The target is a DUF1905 domain-containing protein from Pseudomonadota: MLTLSCGRTYTIDEKIRAEDWPDILLEQWSDERRRIPGWIQKPLACDFIAYAYAPSGRCFLLPVPALQRAWRHHGRRWIETYGRRSAYNPGYVSVSVPVPTEALMQAIVQAMVLN

The starting binder is a 122-residue nanobody: EVQVVESGGGLVQPGGSLRLSCAASGFTFSTDNFIMGWYRQAPGNQHERVAIIYDRGGAIYPDSVKGRFTISRDNAKNTGYLQMNSLKSEDTAVYYCATNNLSDSDPPRKYWGQGTQVTVSS

Folding the sequences together gives this model.
Amino acid sequence: MLTLSCGRTYTIDEKIRAEDWPDILLEQWSDERRRIPGWIQKPLACDFIAYAYAPSGRCFLLPVPALQRAWRHHGRRWIETYGRRSAYNPGYVSVSVPVPTEALMQAIVQAMVLN
Amino acid sequence: EVQVVESGGGLVQPGGSLRLSCAASGFTFSTDNFIMGWYRQAPGNQHERVAIIYDRGGAIYPDSVKGRFTISRDNAKNTGYLQMNSLKSEDTAVYYCATNNLSDSDPPRKYWGQGTQVTVSS
Repeated sequence: MLTLSCGRTYTIDEKIRAEDWPDILLEQWSDERRRIPGWIQKPLACDFIAYAYAPSGRCFLLPVPALQRAWRHHGRRWIETYGRRSAYNPGYVSVSVPVPTEALMQAIVQAMVLN
Repeated sequence: EVQVVESGGGLVQPGGSLRLSCAASGFTFSTDNFIMGWYRQAPGNQHERVAIIYDRGGAIYPDSVKGRFTISRDNAKNTGYLQMNSLKSEDTAVYYCATNNLSDSDPPRKYWGQGTQVTVSS
């Protein structure tokens, strides 16, 4: 939970990547076989995603409404351009889309301006 | 078992071109399984990522090489490439190929080659 000096409180969910990458993984399916939506496609209780890279300590604070709107507008194109990434877990397979940081930030800015 | 081997390095004059190859073995490239990247390290510096190609062909480059380097992959030959044009002396480095298995959890296992030397000198 993050509290600003004005007294407003925001909730933050953290996502940490073990290596520095020039992209952000947007989870499309938490379990693809069972069609359980990933965090980019489901209602989230948090206001921001804090997306961090452990080696550099770089962190992006992503406003959830704009982030999910950017996914709705661009997600198909991103899948066609960058592909999908499967992560195999005990009993299920999650699927994410690696979106270059610059492309994602541009789309987020567009989503914020239109609303 | 999983190996990547770079080739194609050498000595070239400024303004010249080279094409590096990254031959993979111990697995088969498929559009859904592997991301490939090229990295370089000059003496006294840390590794610099110079290109990544995603499984559907989308590619990204840092500003230092954008417009001069092109990454590509040939899944039928299990091989990736880095076309380097308009080479400059600051491109002198050991170039490494690395690939990640998309089937892995975060962090995905990364498979590095031994490197190939590129020297740009007049």

The site combines a target loop around Glu19, Trp21 and Pro22, a helix carrying Glu80, Thr81 and Tyr82, and strand residues including Arg17, Asp23, Arg85, Tyr88, Pro98 and Pro100. The binder's CDR2 lies against the helix, Pro22 and Asp23, CDR1 meets Trp21, and CDR3 reaches from the loop to Arg85 and Tyr88. Numbering runs sequentially along each chain and follows no antibody scheme. All structures and effects on binding here are computed, with none measured in a laboratory.

Round 1 makes two CDR3 changes, L102D and P108D. Binder Leu102 rests on target Arg85, while Pro108 only grazes Glu19 and Arg85. For binding to the target, the pair is predicted to be beneficial, and both changes enter the running best. Asp108 forms salt bridges with target Arg17 and Arg85, contacts Glu19 and makes a backbone hydrogen bond to Trp21, whereas Asp102 just brushes Tyr88. An acid between two arginines is a plausible source of the gain, though this round cannot separate the changes.

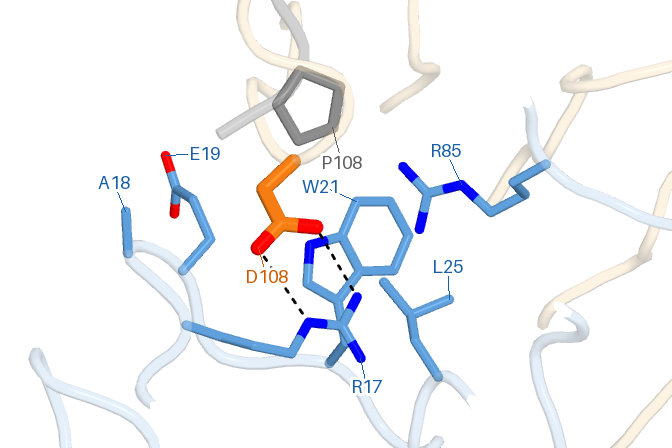
P108D, with the old side chain in gray, the new one in orange, and target residues including Arg17, Glu19, Trp21 and Arg85 in blue. In every panel, a dashed line is a polar contact in that particular model; the text follows the consensus of the predictions, so the two can differ.

Round 2 examines D108V, replacing the aspartate that bridges target Arg17 and Arg85. Modelled binding is diminished by it, and the running best stands. Val108 finds no lasting contact, the pose shifts, and binder Pro107 and Lys110 lose their hydrogen bonds to the target. The carboxylate probably holds this whole stretch of CDR3 in place.

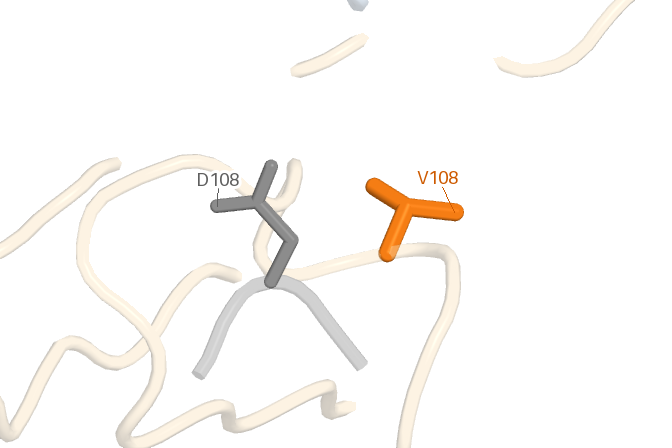
D108V, with the previous binder superimposed on the new pose.

Round 3 tries D108W, putting a large aromatic ring in place of the same arginine-bound aspartate. Basically, the change pushes predicted binding downward, so Asp108 stays. Trp108 also fails to settle on the target, and the same neighboring contacts disappear. Hydrophobic surface, small or large, seems a poor substitute for the charge.

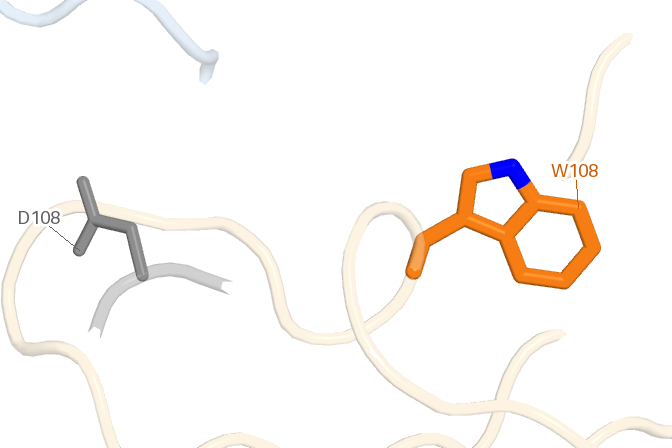
D108W, with the previous binder overlaid on the new pose.

Round 4 turns to CDR2 with D55W, where Asp55 lies at the fringe of target Tyr82, Gly83 and Arg84. With the running best as the baseline, D55W keeps computed affinity about level, and it is not adopted. Trp55 only skims Tyr82, which suggests that this position contributes little to the interface.

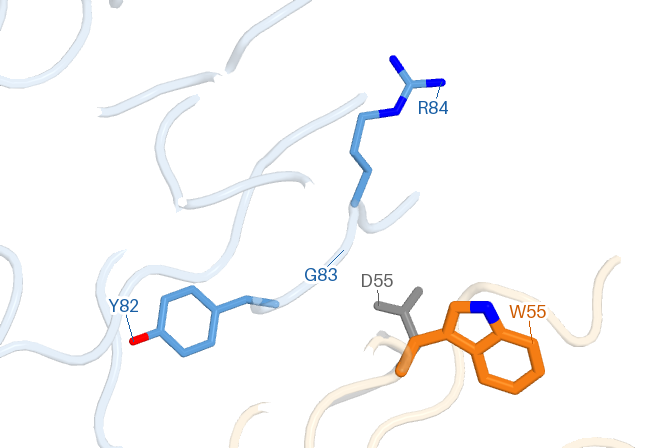
D55W beside target Tyr82, Gly83 and Arg84.

Round 5 makes N100T in CDR3, where Asn100 now has only faint contact with target Trp21 and Arg85. The predicted effect on binding is beneficial, and Thr100 joins the running best. It makes a backbone hydrogen bond to Arg85, and the pose shifts so that binder Tyr39 and Arg49 engage target Glu19, while a few other contacts lapse. The compact, branched threonine may steer the backbone into a better fit.

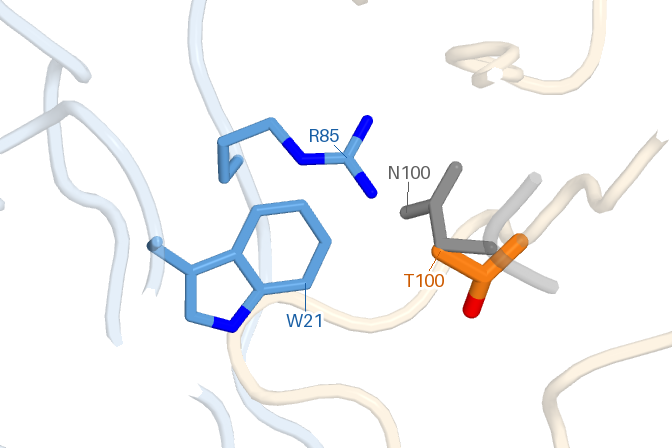
N100T beside target Trp21 and Arg85.

Round 6 examines D102W, at a residue that now makes a backbone hydrogen bond to target Arg85. Predicted binding is essentially unaffected, and Asp102 remains. Trp102 grazes target Tyr88 in a shifted pose that gives up the Tyr39 and Arg49 links to Glu19 but adds contacts with Trp21 and Arg85. The gains and losses may cancel, and an acid appears dispensable here.

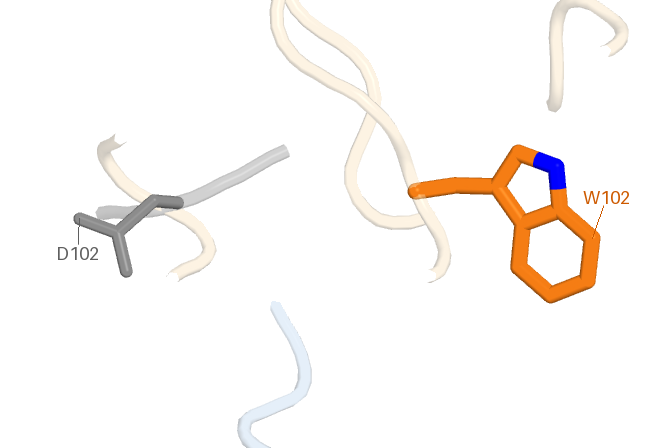
D102W, with the previous binder superimposed on the new pose.

Round 7 pairs Y54N with R109I. Binder Tyr54 hydrogen-bonds to target Asp23 and nestles against Tyr82 and Pro98, while Arg109 leans on target Tyr88. Together the changes push expected binding sharply downward, and neither is kept. The variant cannot be placed reliably on the target, so its contacts are unknown. Losing the tyrosine ring is a likely cause, but R109I may share the blame.

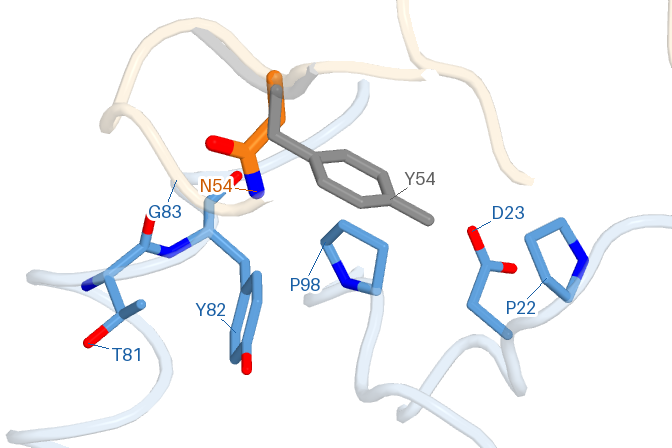
Y54N, overlaid on the earlier pose, among target residues including Asp23, Tyr82 and Pro98.

Round 8 makes G57T, adding a side chain to a CDR2 glycine that only brushes target Thr81. Against the running best, it greatly lowers predicted affinity and is dropped. Thr57 makes marginal contact with target Glu80 and Thr81, the pose moves, and binder Tyr39 and Arg49 let go of Glu19. Those links also vanish at no cost in round 6, so the contacts explain little. The loop may need a backbone shape that glycine adopts more easily.

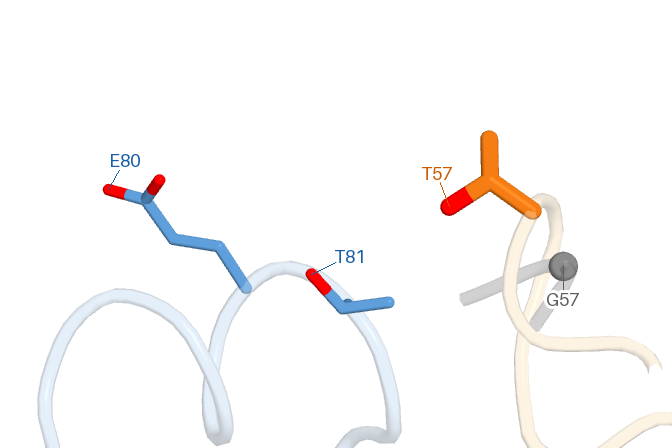
G57T beside target Glu80 and Thr81.

Round 9 tests Y54H alone, replacing the tyrosine that meets target Asp23, Tyr82 and Pro98. For modelled binding, the change is severely detrimental, and Tyr54 stays. No dependable pose emerges. Histidine is aromatic and can form hydrogen bonds, but it is probably too short to reach Asp23 while filling the space beside Tyr82 and Pro98.

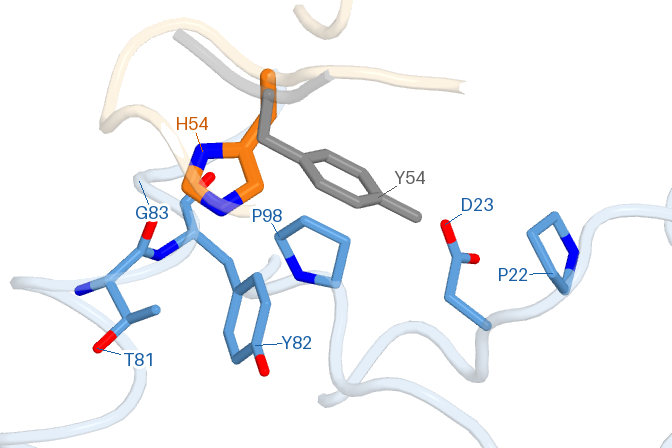
Y54H, overlaid on the earlier pose, near target residues including Asp23, Tyr82 and Pro98.

Round 10 examines T100W, at the threonine with a backbone hydrogen bond to target Arg85. Computed binding is greatly diminished, so Thr100 is retained. Trp100 lies against target Trp21, but the hydrogen bond is gone, the pose shifts, and binder Ile35 loses its own contact with Trp21. The large ring seems to crowd a space that suits a small residue.

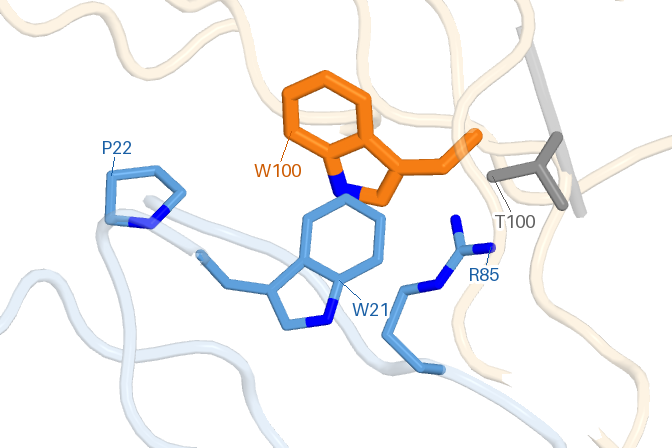
T100W beside target Trp21, Pro22 and Arg85.

Round 11 combines Y54L and D104G. Tyr54 holds target Asp23, Tyr82 and Pro98, and binder Asp104 has a salt bridge to Arg17 and a hydrogen bond to the Ala18 backbone. The pair drives predicted binding far downward and is set aside. The binder's placement is too uncertain to read contacts from. This fits the other replacements of Tyr54, although the share owed to D104G is unknown.

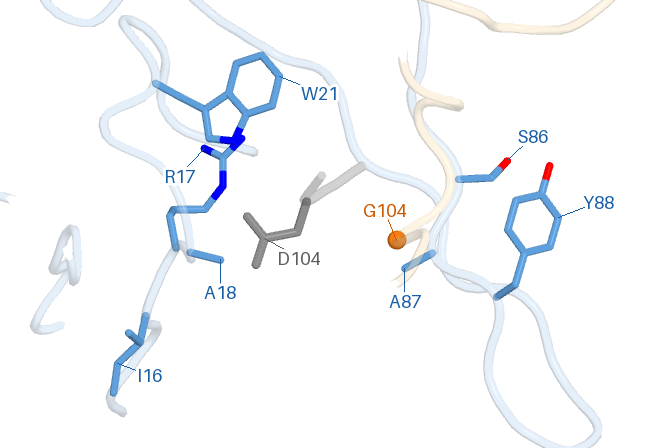
D104G, overlaid on the earlier pose, among target residues including Arg17, Ala18 and Tyr88.

Round 12 makes N101P, where binder Asn101 lightly touches target Arg85, Ser86 and Tyr88. With the running best as the baseline, it raises predicted affinity and is carried forward. The backbone at Pro101 hydrogen-bonds to Arg85, and binder Ile52, Tyr54 and Thr100 gain packing against target Pro22, Pro100 and Trp21, respectively. The Tyr39 and Arg49 links to Glu19 are lost. Proline restricts backbone motion and may hold CDR3 in a shape that presents a carbonyl to the arginine.

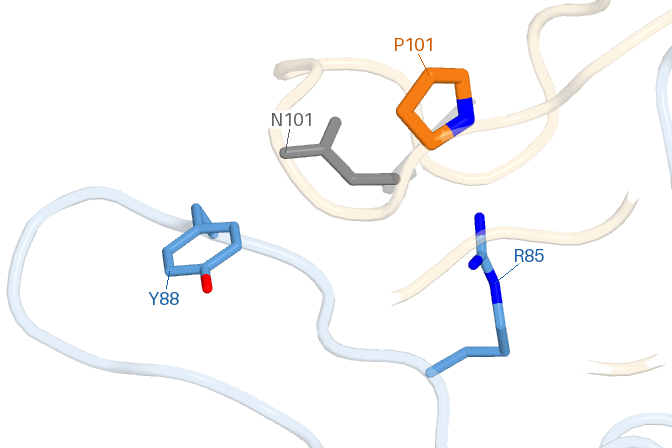
N101P beside target Arg85 and Tyr88.

Round 13 brings G58P and I60F into CDR2. Gly58 shares a backbone-to-backbone hydrogen bond with target Thr81, and Ile60 sits on target Pro22 and Pro100. For binding, the pair is predicted to be strongly detrimental, and the running best is unchanged. Phe60 keeps both proline contacts, but Pro58 loses the hydrogen bond and merely skims Tyr82. Proline has no amide hydrogen to donate, making G58P the likelier cause, though neither change is tested alone.

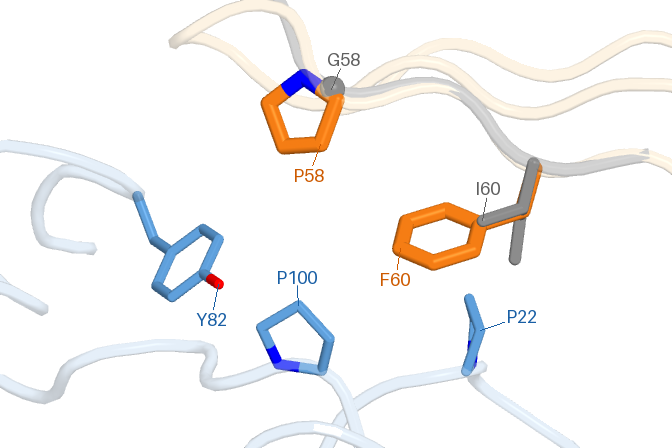
G58P and I60F near target Pro22, Tyr82 and Pro100, with the previous binder superimposed on the new pose.

Round 14 examines I35W in CDR1, where Ile35 fits against target Trp21 and Arg85. Expected binding is much diminished, and Ile35 stays. Trp35 contacts Trp21 and Pro22, but binder Ile60 comes off Pro22, and Thr100 and Pro101 both lose their backbone bonds to Arg85. The added bulk probably wedges its neighbors away from the target.

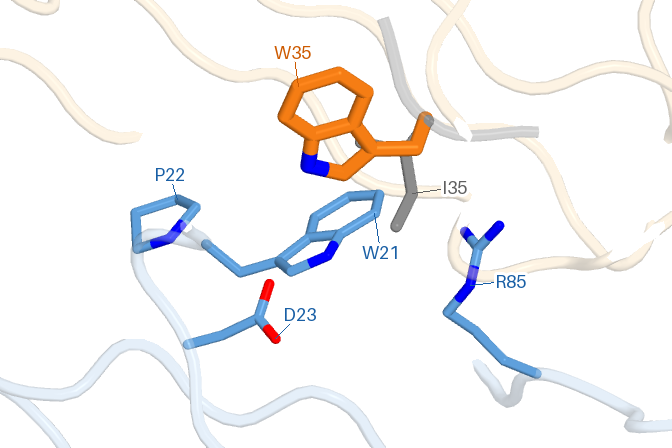
I35W beside target Trp21, Pro22, Asp23 and Arg85.

Round 15 joins G58A with T100R. Gly58 bonds to the backbone of target Thr81, while Thr100 touches Trp21 and makes its backbone bond to Arg85. Basically, the two push modelled binding steeply downward, and both are discarded. Ala58 rests on Thr81 and Tyr82 without the hydrogen bond. Arg100 keeps the threonine's contacts and adds a salt bridge to target Asp23, but sits close to the positive Arg17 and Arg85. Charge repulsion, the missing backbone bond or both could account for the drop.

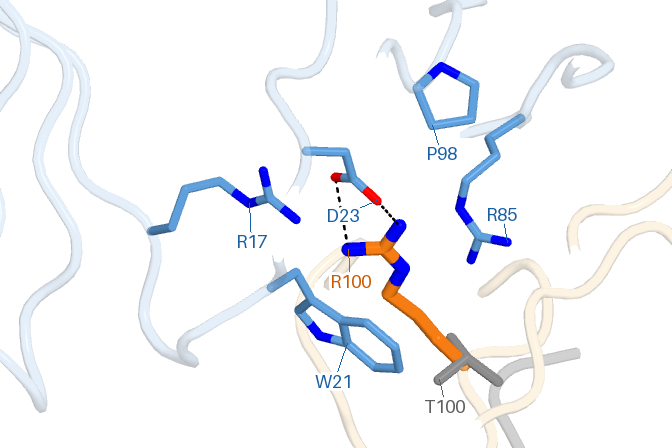
T100R among target Arg17, Trp21, Asp23, Arg85 and Pro98.

Round 16 makes R56T and P107G. Binder Arg56 stretches across target Glu80 through Gly83, and Pro107 has a backbone hydrogen bond to Arg85. Relative to the running best, the pair lowers computed affinity and is not kept. Thr56 trades the broad packing for a hydrogen bond to the Thr81 backbone, Gly107 has no stable contact, and binder Tyr54 leaves target Pro100. Less coverage of the helix and a looser CDR3 are both plausible reasons.

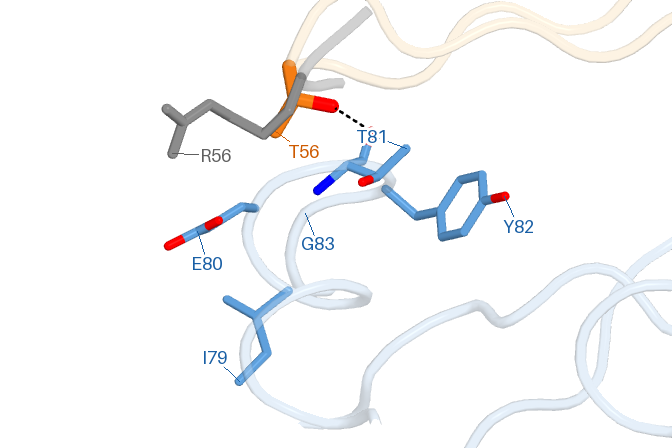
R56T beside target Ile79, Glu80, Thr81, Tyr82 and Gly83.

The best design in the series is the round 12 variant, which carries N100T, N101P, L102D and P108D and is predicted to bind far better than the start: EVQVVESGGGLVQPGGSLRLSCAASGFTFSTDNFIMGWYRQAPGNQHERVAIIYDRGGAIYPDSVKGRFTISRDNAKNTGYLQMNSLKSEDTAVYYCATTPDSDSDPDRKYWGQGTQVTVSS

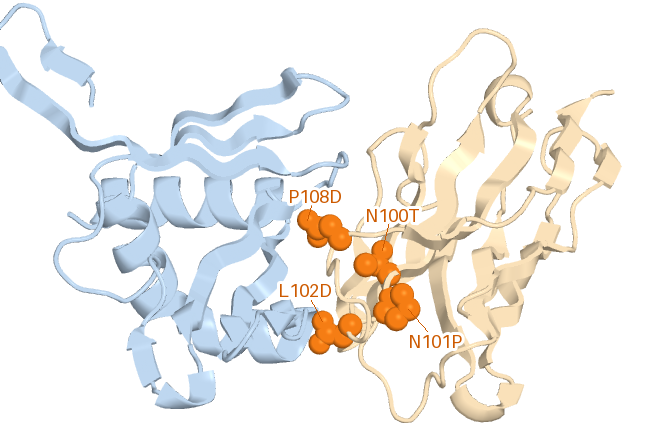
The whole final complex, with the target in pale blue, the binder in pale orange, and side chains that differ from the start as orange spheres.

The predictions favor a binder that holds both sides of this site. In CDR2 they favor tyrosine at 54, bonding to target Asp23 and packing against Tyr82, Pro98 and Pro100. They also favor glycine at 57 and, on the evidence of paired changes, glycine at 58 for the backbone bond to Thr81 and a long arginine at 56 across the helix. In the middle, binder Ile35 covers target Trp21, and Ile52 and Ile60 cover Pro22.

In CDR3 the predictions favor an acid at 108 facing target Arg17, with a compact threonine at 100 and proline at 101 offering their backbones to Arg85, as Pro107 also does. Binder Asp102 ends up in a salt bridge with Arg85, although that position, like 55, tolerates tryptophan when tried. The predictions argue against replacing Tyr54, adding side chains to the glycines at 57 and 58, putting bulk at 35 or 100, and making 108 hydrophobic. More tentatively, they disfavor positive charge beside the target's Arg17 and Arg85.